# Mutating a minibinder against a MADF domain-containing protein

An arginine on a target helix sits in the middle of the binding site, with further arginines and lysines to either side and a leucine one turn away. The target is a MADF domain-containing protein from Arctia plantaginis, possibly a single domain of it, and the binder is a 79-residue minibinder. All structures and effects here are computed, and none has been confirmed by experiment.

Target sequence: MNEELLISLVQKYRELYDLGDPRYHDEQRRMNIWQEIAQILNETPANCKERWKRIRDNYRRAKKLRVTKSGQAATNIKPIRFDKELSFLSPFICNEHNKI

Starting binder: SLSFKEKRKIKKLFKKVDAKKAVLKILEKFGIKDINKDDLEDMFYFIKNKDEDAFVDLLEFIVDKYNIDAEKVIKILKQ

Folding the sequences together gives this model.
């Protein structure tokens, strides 16, 4: 599928990535959004959701890796695919409860 | 998809196995040739950096996409 287009479409719908959005848990709204995205991409809603989950999770992993490595090790971390296109996620990728 | 019990087994095995070699062995055993190389490279990078959740998630993706019995995957990890 066109993954850059998928990312740009998800960016349009704050409900998909912002836990603070009042419609974040609105299952009917989310289903309608995924059906629209899937129609544009000529994909199933399930495939779009699965692909988005993997893209978002990898962005989170890259961010976590930068936090757990500091100094020169952090500067040597290679960028993941779509790092620039995913920059809108940075405020919403939670600091997974690093309750140390 | 993987059960909570299966995910716990895989997390324990991650500490004991060469995870990259194990994934490649699974792909070979089940004849998987169409997995996205760039995605696999990213996942291997995270796995090399001891991200056990990345290992579990990669195996769950493989199990789900290729409709593989999770117990067969776990058996291979124990070898």

The starting binder engages the target through helices 3 and 4. Binder Phe46 lies against target Asn58, Arg61, Ala62 and Ile80, while binder Tyr45 and Asn49 flank target Leu65. Binder Asp39, Glu41 and Asp57 form salt bridges with basic target residues. Each step mutates the binder and is compared with the working design, the best one up to that point.

## 1. F4K

F4K is predicted to weaken binding sharply. Position 4 is in helix 1, where neither phenylalanine nor lysine keeps a steady contact with the target, yet the binder adopts a different pose. The contacts at this position do not explain the loss, though replacing a hydrophobic ring with a charge may disturb the binder's own packing.

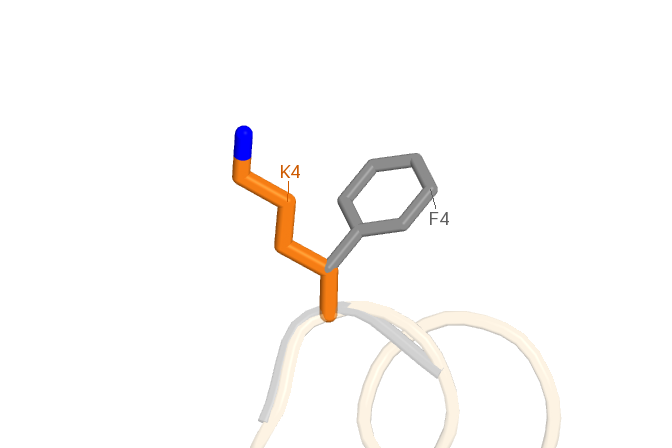
F4K with the old binder laid onto the new pose, the old side chain gray and the new one orange; target residues, blue in these close-ups, are too distant to appear. Here and below, any dashes link polar atoms that lie close in one sampled model; only those that persist from model to model count as bonds in the text.

## 2. E6Q

E6Q brings a large drop in predicted binding. Binder Glu6, also in helix 1, has no lasting target contact, and the glutamine variant cannot be placed with confidence. The mutation removes a negative charge, but no direct contact accounts for the result.

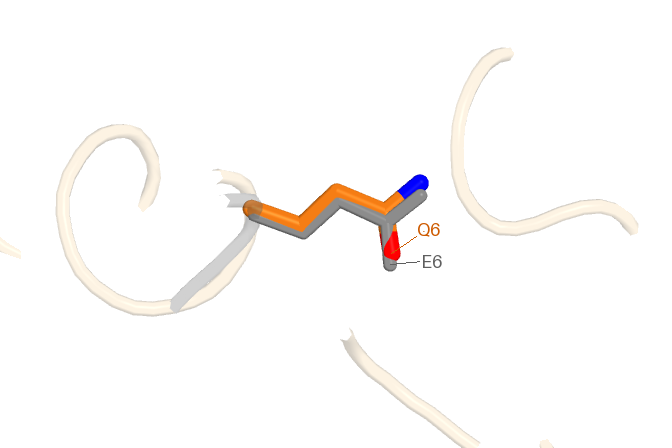
E6Q, with the variant laid onto the earlier pose and no target residue near enough to draw.

## 3. D53E

With D53E, predicted binding is much weaker. Asp53 in helix 4 only grazes target Arg61, whereas the longer glutamate packs against it and the pose shifts. Binder Asp39 loses its salt bridges to target Arg51 and Arg81. Binder Asp38 leaves target Arg81 for Arg51 and the backbone of Met1, coming close to the like charge of Glu3. The local gain seems to cost a less favorable arrangement elsewhere.

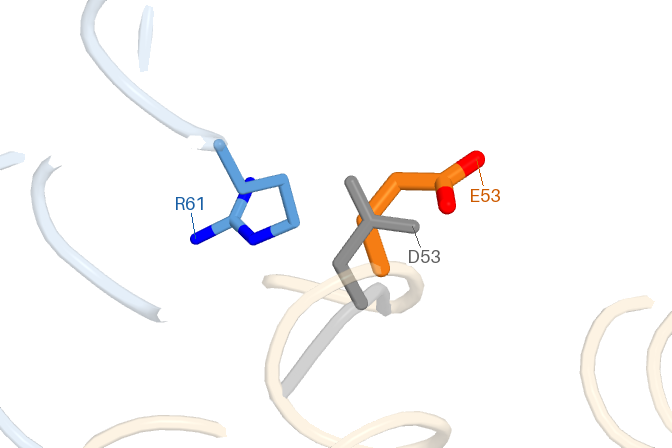
D53E and target Arg61, with the old binder laid onto the new pose.

## 4. D39Q

D39Q is predicted to strengthen binding. Asp39 in helix 3 forms salt bridges with target Arg51, Arg54 and Arg81, while glutamine hydrogen-bonds to Arg54 and packs against it. Binder Asp42 gains a hydrogen bond to target Asn58, and binder Asp53 a salt bridge to target Lys64. Binder Asp57 is no longer close to the like-charged target Asp57, although binder Asp38 and Ala54 lose their packing on target Arg81 and Arg61, respectively.

A neutral side chain resting on Arg54 may suit this spot better than exposed ion pairs, which must compete with water. The D39Q variant becomes the working design.

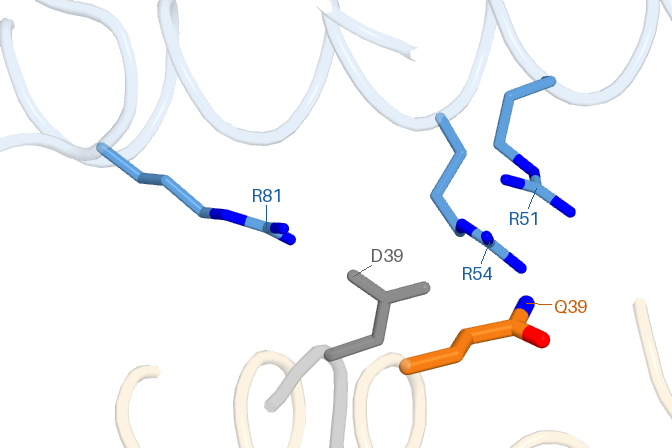
D39Q with target Arg51, Arg54 and Arg81.

## 5. N49L

N49L is predicted to weaken binding greatly. Asn49 in helix 3 packs against target Leu65 and hydrogen-bonds to target Lys69, and with leucine no reliable pose emerges. Leucine is similar in size but cannot accept a hydrogen bond, which suggests that the polar amide matters.

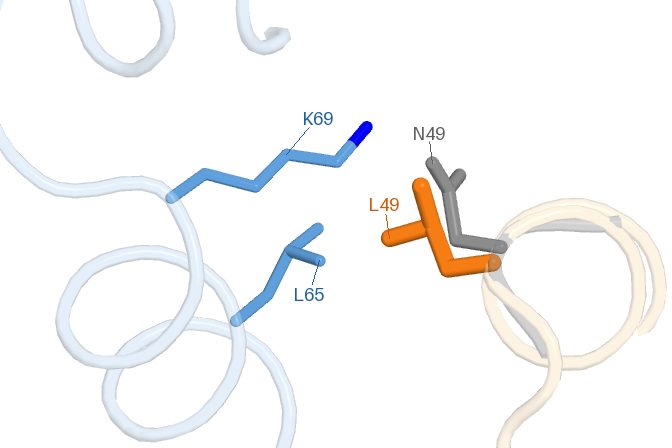
N49L laid onto the earlier pose, beside target Leu65 and Lys69.

## 6. D57E

Predicted binding falls steeply with D57E. Binder Asp57, in helix 4, forms a salt bridge with target Arg61, and the glutamate variant has no dependable placement. Since the charge is unchanged, the extra methylene may put the carboxylate out of position for Arg61 or too near target Asp57.

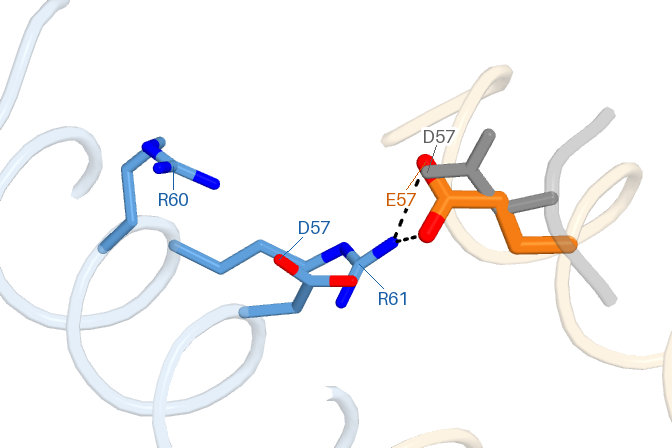
D57E with target Asp57, Arg60 and Arg61.

## 7. Y45F

Y45F leaves predicted binding far weaker. Tyr45 in helix 3 lies against target Leu65 and Lys78, and the phenylalanine variant is not docked with confidence. Only the hydroxyl is removed, so it probably contributes. In the starting design this tyrosine hydrogen-bonds to the backbone of target Lys78, which phenylalanine's side chain cannot do.

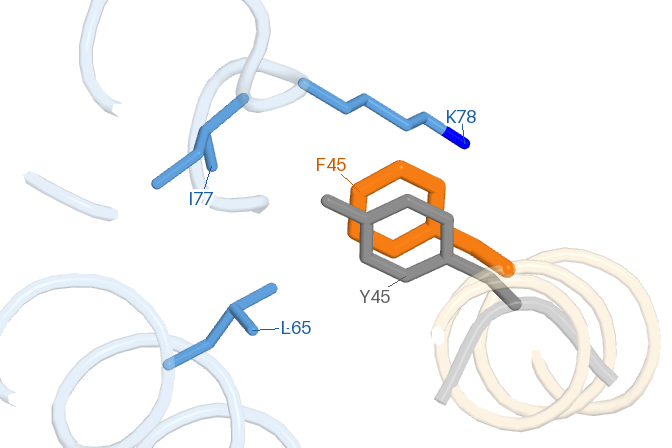
Y45F with target Leu65, Ile77 and Lys78.

## 8. D42G

D42G is predicted to weaken binding severely. Asp42 in helix 3 hydrogen-bonds to target Asn58, and the pose becomes uncertain with glycine. The mutation removes a polar contact and a negative charge facing a basic surface. Glycine may also loosen the helix, and this step cannot separate these effects.

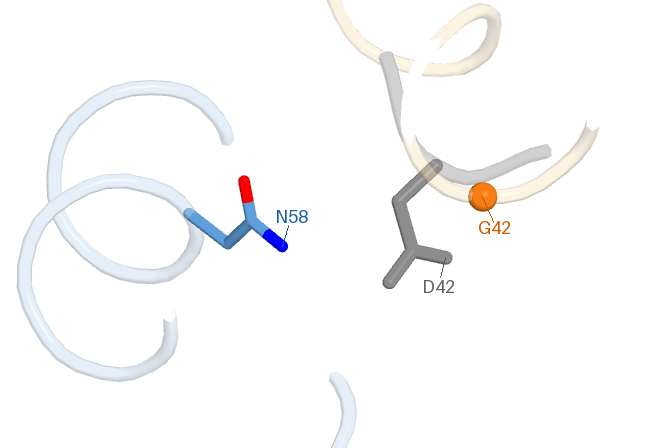
D42G laid onto the earlier pose, next to target Asn58.

## 9. N36D

N36D leaves predicted binding essentially unchanged. Asn36, in a binder loop, just brushes target Arg54, and aspartate turns this into a salt bridge. An exposed ion pair on a loop may repay little more than the cost of displacing water. The working design keeps Asn36.

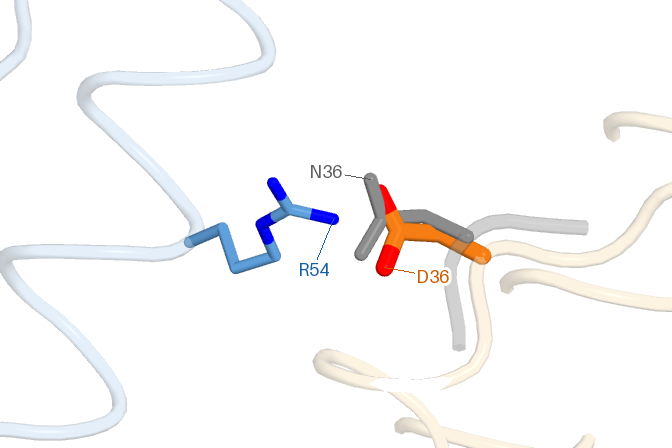
N36D with target Arg54.

## 10. N49F

For N49F, the prediction is much weaker binding. The packing of binder Asn49 on target Leu65 and its hydrogen bond to Lys69 give way to an unresolved pose. Leucine and phenylalanine differ in shape but both lack a hydrogen-bonding group, which supports a polar requirement here.

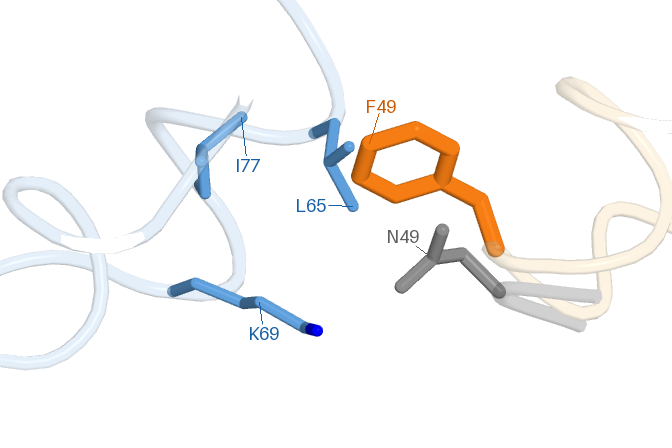
N49F laid onto the earlier pose, with target Leu65, Lys69 and Ile77.

## 11. Q39G

Q39G causes a large loss of predicted binding. Binder Gln39 hydrogen-bonds to target Arg54 and rests against it, whereas the glycine variant finds no trustworthy pose. Removing the charge of the original aspartate is apparently not enough: the position seems to need a side chain that reaches Arg54, and glycine may weaken helix 3 as well.

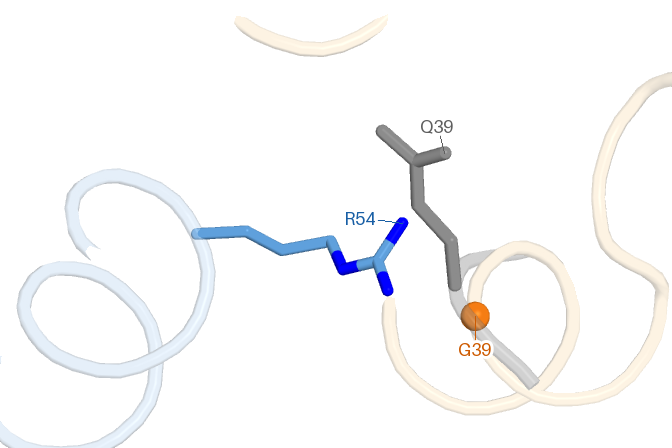
Q39G laid onto the earlier pose, beside target Arg54.

## 12. F61W

F61W is predicted to weaken binding substantially. Phe61 in helix 4 makes only glancing contact with target Glu50, while tryptophan hydrogen-bonds to it and packs against target Arg54. Binder Gln39 gains a hydrogen bond to target Asn58, binder Asp42 pairs with target Arg81, and binder Ala54 packs on target Arg61. The salt bridge from binder Asp53 to target Lys64 is lost. These mostly favorable changes do not explain the outcome, and they show that added contacts need not improve a design.

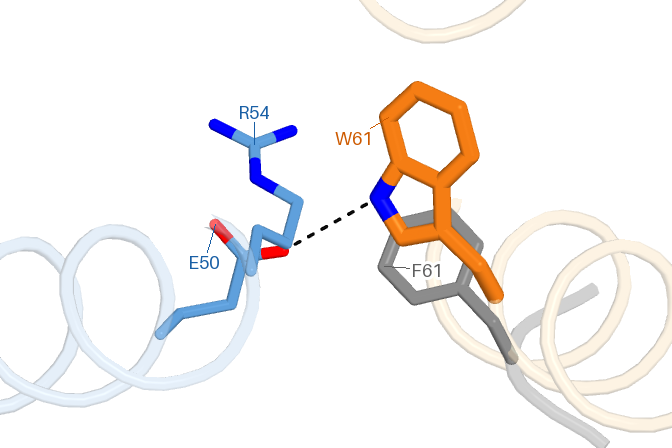
F61W with target Glu50 and Arg54.

## 13. A54N

A54N makes predicted binding far weaker. Binder Ala54, in helix 4, sits at the edge of contact with target Arg61, and the asparagine variant cannot be positioned reliably. The larger polar side chain may crowd the arginine, and asparagine is also less suited to a helix than alanine.

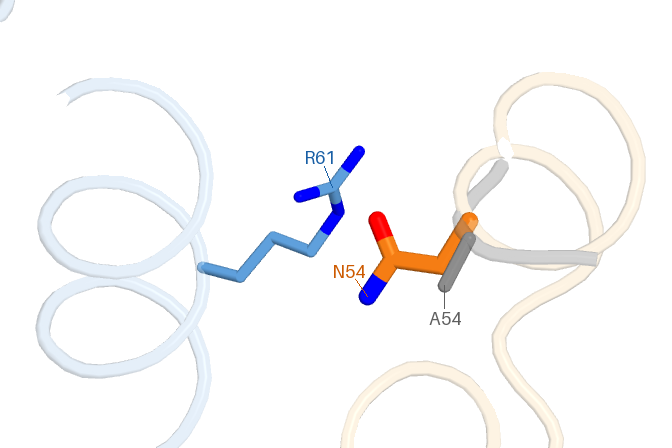
A54N laid onto the earlier pose, next to target Arg61.

## 14. Q39R

Q39R is predicted to weaken binding by a wide margin. Like glutamine, the new arginine packs on target Arg54, and it adds a salt bridge to target Glu50. However, it gives up the hydrogen bond to Arg54 and places a positive charge beside that residue. Repulsion in this arginine-rich patch probably outweighs the new ion pair.

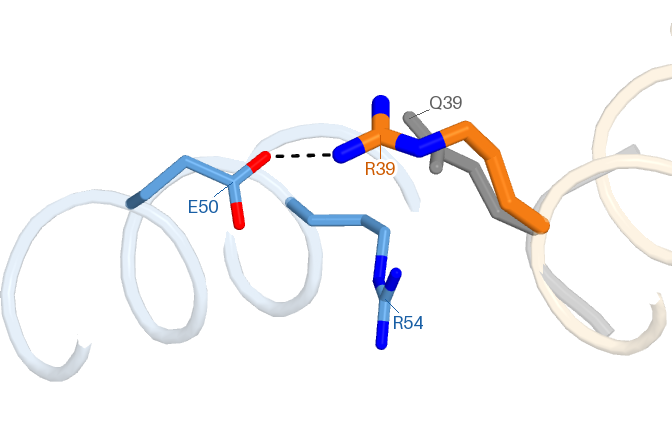
Q39R with target Glu50 and Arg54.

## 15. Y45I

Predicted binding drops sharply with Y45I. Binder Tyr45 spans target Leu65 and Lys78, and isoleucine leaves the pose in doubt. This shorter, branched side chain has neither ring nor hydroxyl. Together with Y45F, the result suggests that hydrophobic character alone is insufficient here.

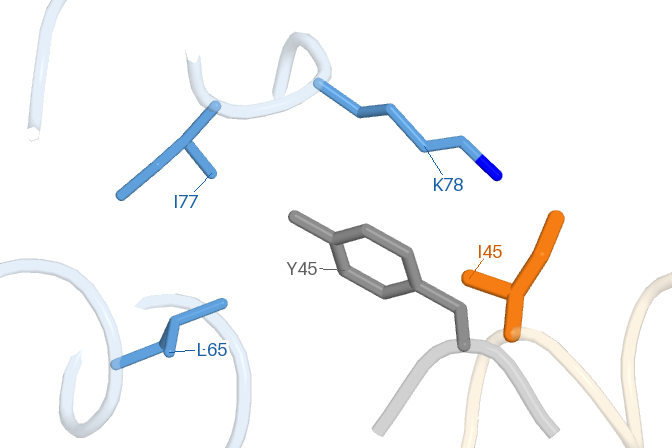
Y45I laid onto the earlier pose, with target Leu65, Ile77 and Lys78.

## 16. Q39W

Q39W is predicted to strengthen binding. Tryptophan keeps the packing against target Arg54 without glutamine's hydrogen bond. Binder Asp38 now packs on target Arg81, and both it and binder Asp42 form salt bridges with that residue. The contacts from binder Asp42 to target Asn58 and from binder Asp53 to target Lys64 are lost.

A broad indole ring suits an arginine, offering surface for its aliphatic stem and possibly a cation–π interaction. Across aspartate, glutamine, glycine, arginine and tryptophan, the pattern suggests that position 39 prefers an uncharged side chain large enough to lie against Arg54. The Q39W variant becomes the working design.

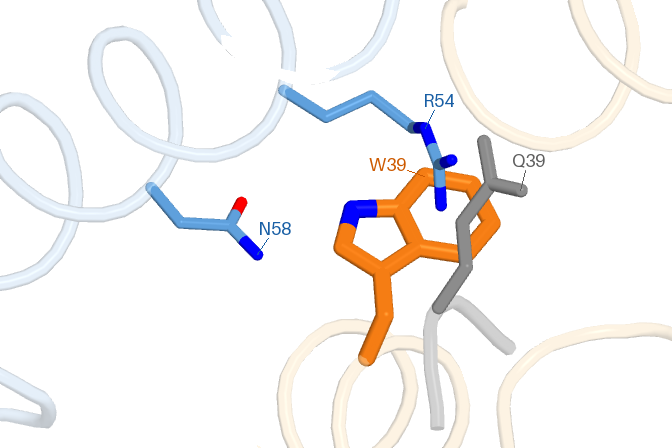
Q39W with target Arg54 and Asn58.

## 17. F46R

With F46R, predicted binding weakens drastically. Phe46 in helix 3 rests on target Asn58, Arg61 and Ala62 at the center of the site, and the arginine variant has no convincing pose. A flexible, positive side chain probably fits this surface poorly and may be repelled by Arg61.

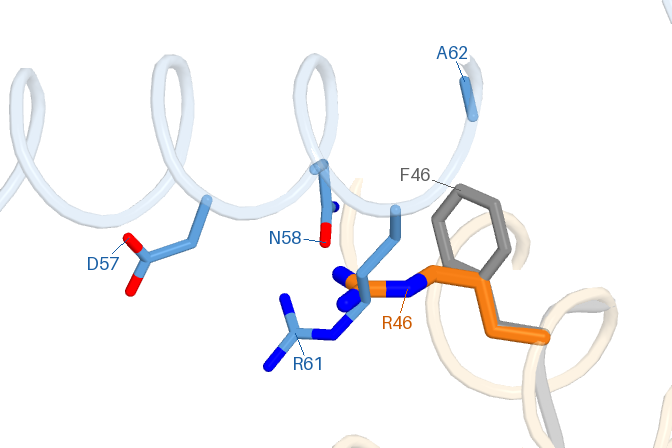
F46R laid onto the earlier pose, with target Asp57, Asn58, Arg61 and Ala62.

## 18. M43S

M43S is predicted to weaken binding, though less severely than the preceding mutation. Met43 in helix 3 packs against target Arg61, while serine keeps no steady target contact. The short polar side chain likely leaves uncovered a part of the arginine that methionine reaches.

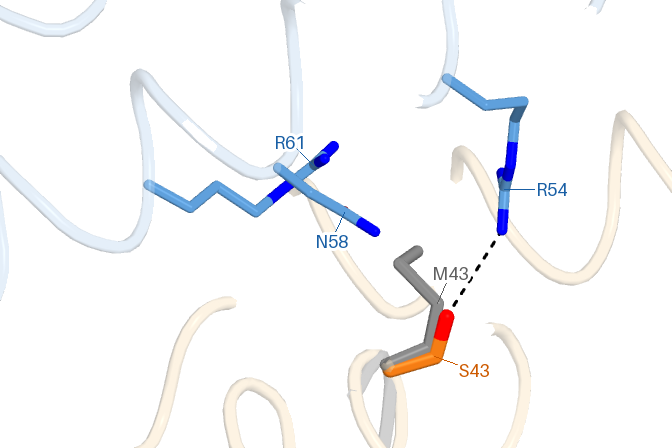
M43S with target Arg54, Asn58 and Arg61.

## 19. F46L

F46L lowers predicted binding greatly. Binder Phe46 covers target Asn58, Arg61 and Ala62, and with leucine the binder is no longer confidently placed. Leucine is hydrophobic and uncharged, so its result, alongside that of arginine, points to a need for the flat aromatic ring.

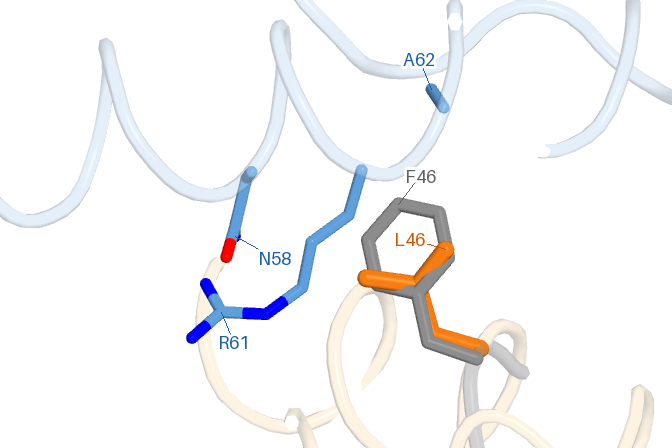
F46L laid onto the earlier pose, with target Asn58, Arg61 and Ala62.

## The best design and what the target favors

The best design comes from step 16 and differs from the start only by D39W, reached through glutamine. It is predicted to bind far more strongly than the starting binder, and its interface is modelled with confidence.

Final binder: SLSFKEKRKIKKLFKKVDAKKAVLKILEKFGIKDINKDWLEDMFYFIKNKDEDAFVDLLEFIVDKYNIDAEKVIKILKQ

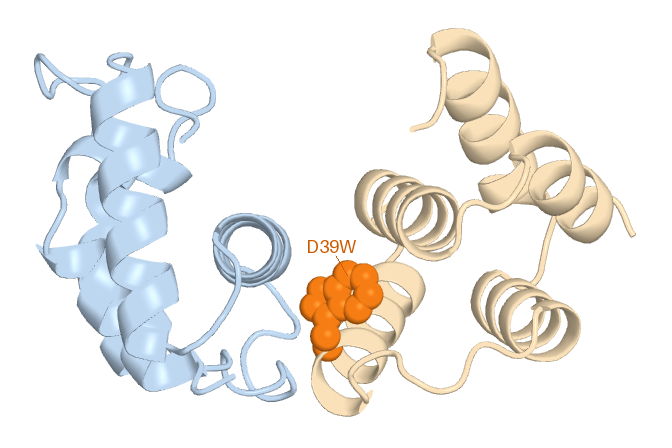
The whole final complex, with the target pale blue, the binder pale orange and the side chain that differs from the start shown as orange spheres.

The predictions favor a binder that lays aromatic and other nonpolar side chains against the target's arginines. Target Arg54 is best met by a large, uncharged residue at binder position 39, with tryptophan ahead of glutamine, and binder Phe61 packs alongside on Arg54 and Glu50. Around target Arg61, the favored set is an aromatic Phe46, a long Met43, a small Ala54 and a short, acidic Asp57, even though the last lies near target Asp57.

At target Leu65, the predictions favor side chains that combine packing with a hydrogen bond: binder Tyr45 to the backbone of target Lys78, and binder Asn49 to target Lys69. Acidic binder residues complete the interface, with Asp38 pairing with target Arg81 and Asp42 with both Lys78 and Arg81.

The changes to avoid are positive charge at binder positions 39 and 46, glycine at 39 or 42, purely hydrophobic replacements at 45 or 49, smaller side chains at 43 or 46, and larger ones at 53, 54, 57 or 61. Binder Phe4 and Glu6 are also best retained, although neither steadily touches the target. An extra salt bridge or hydrogen bond does not by itself imply stronger predicted binding.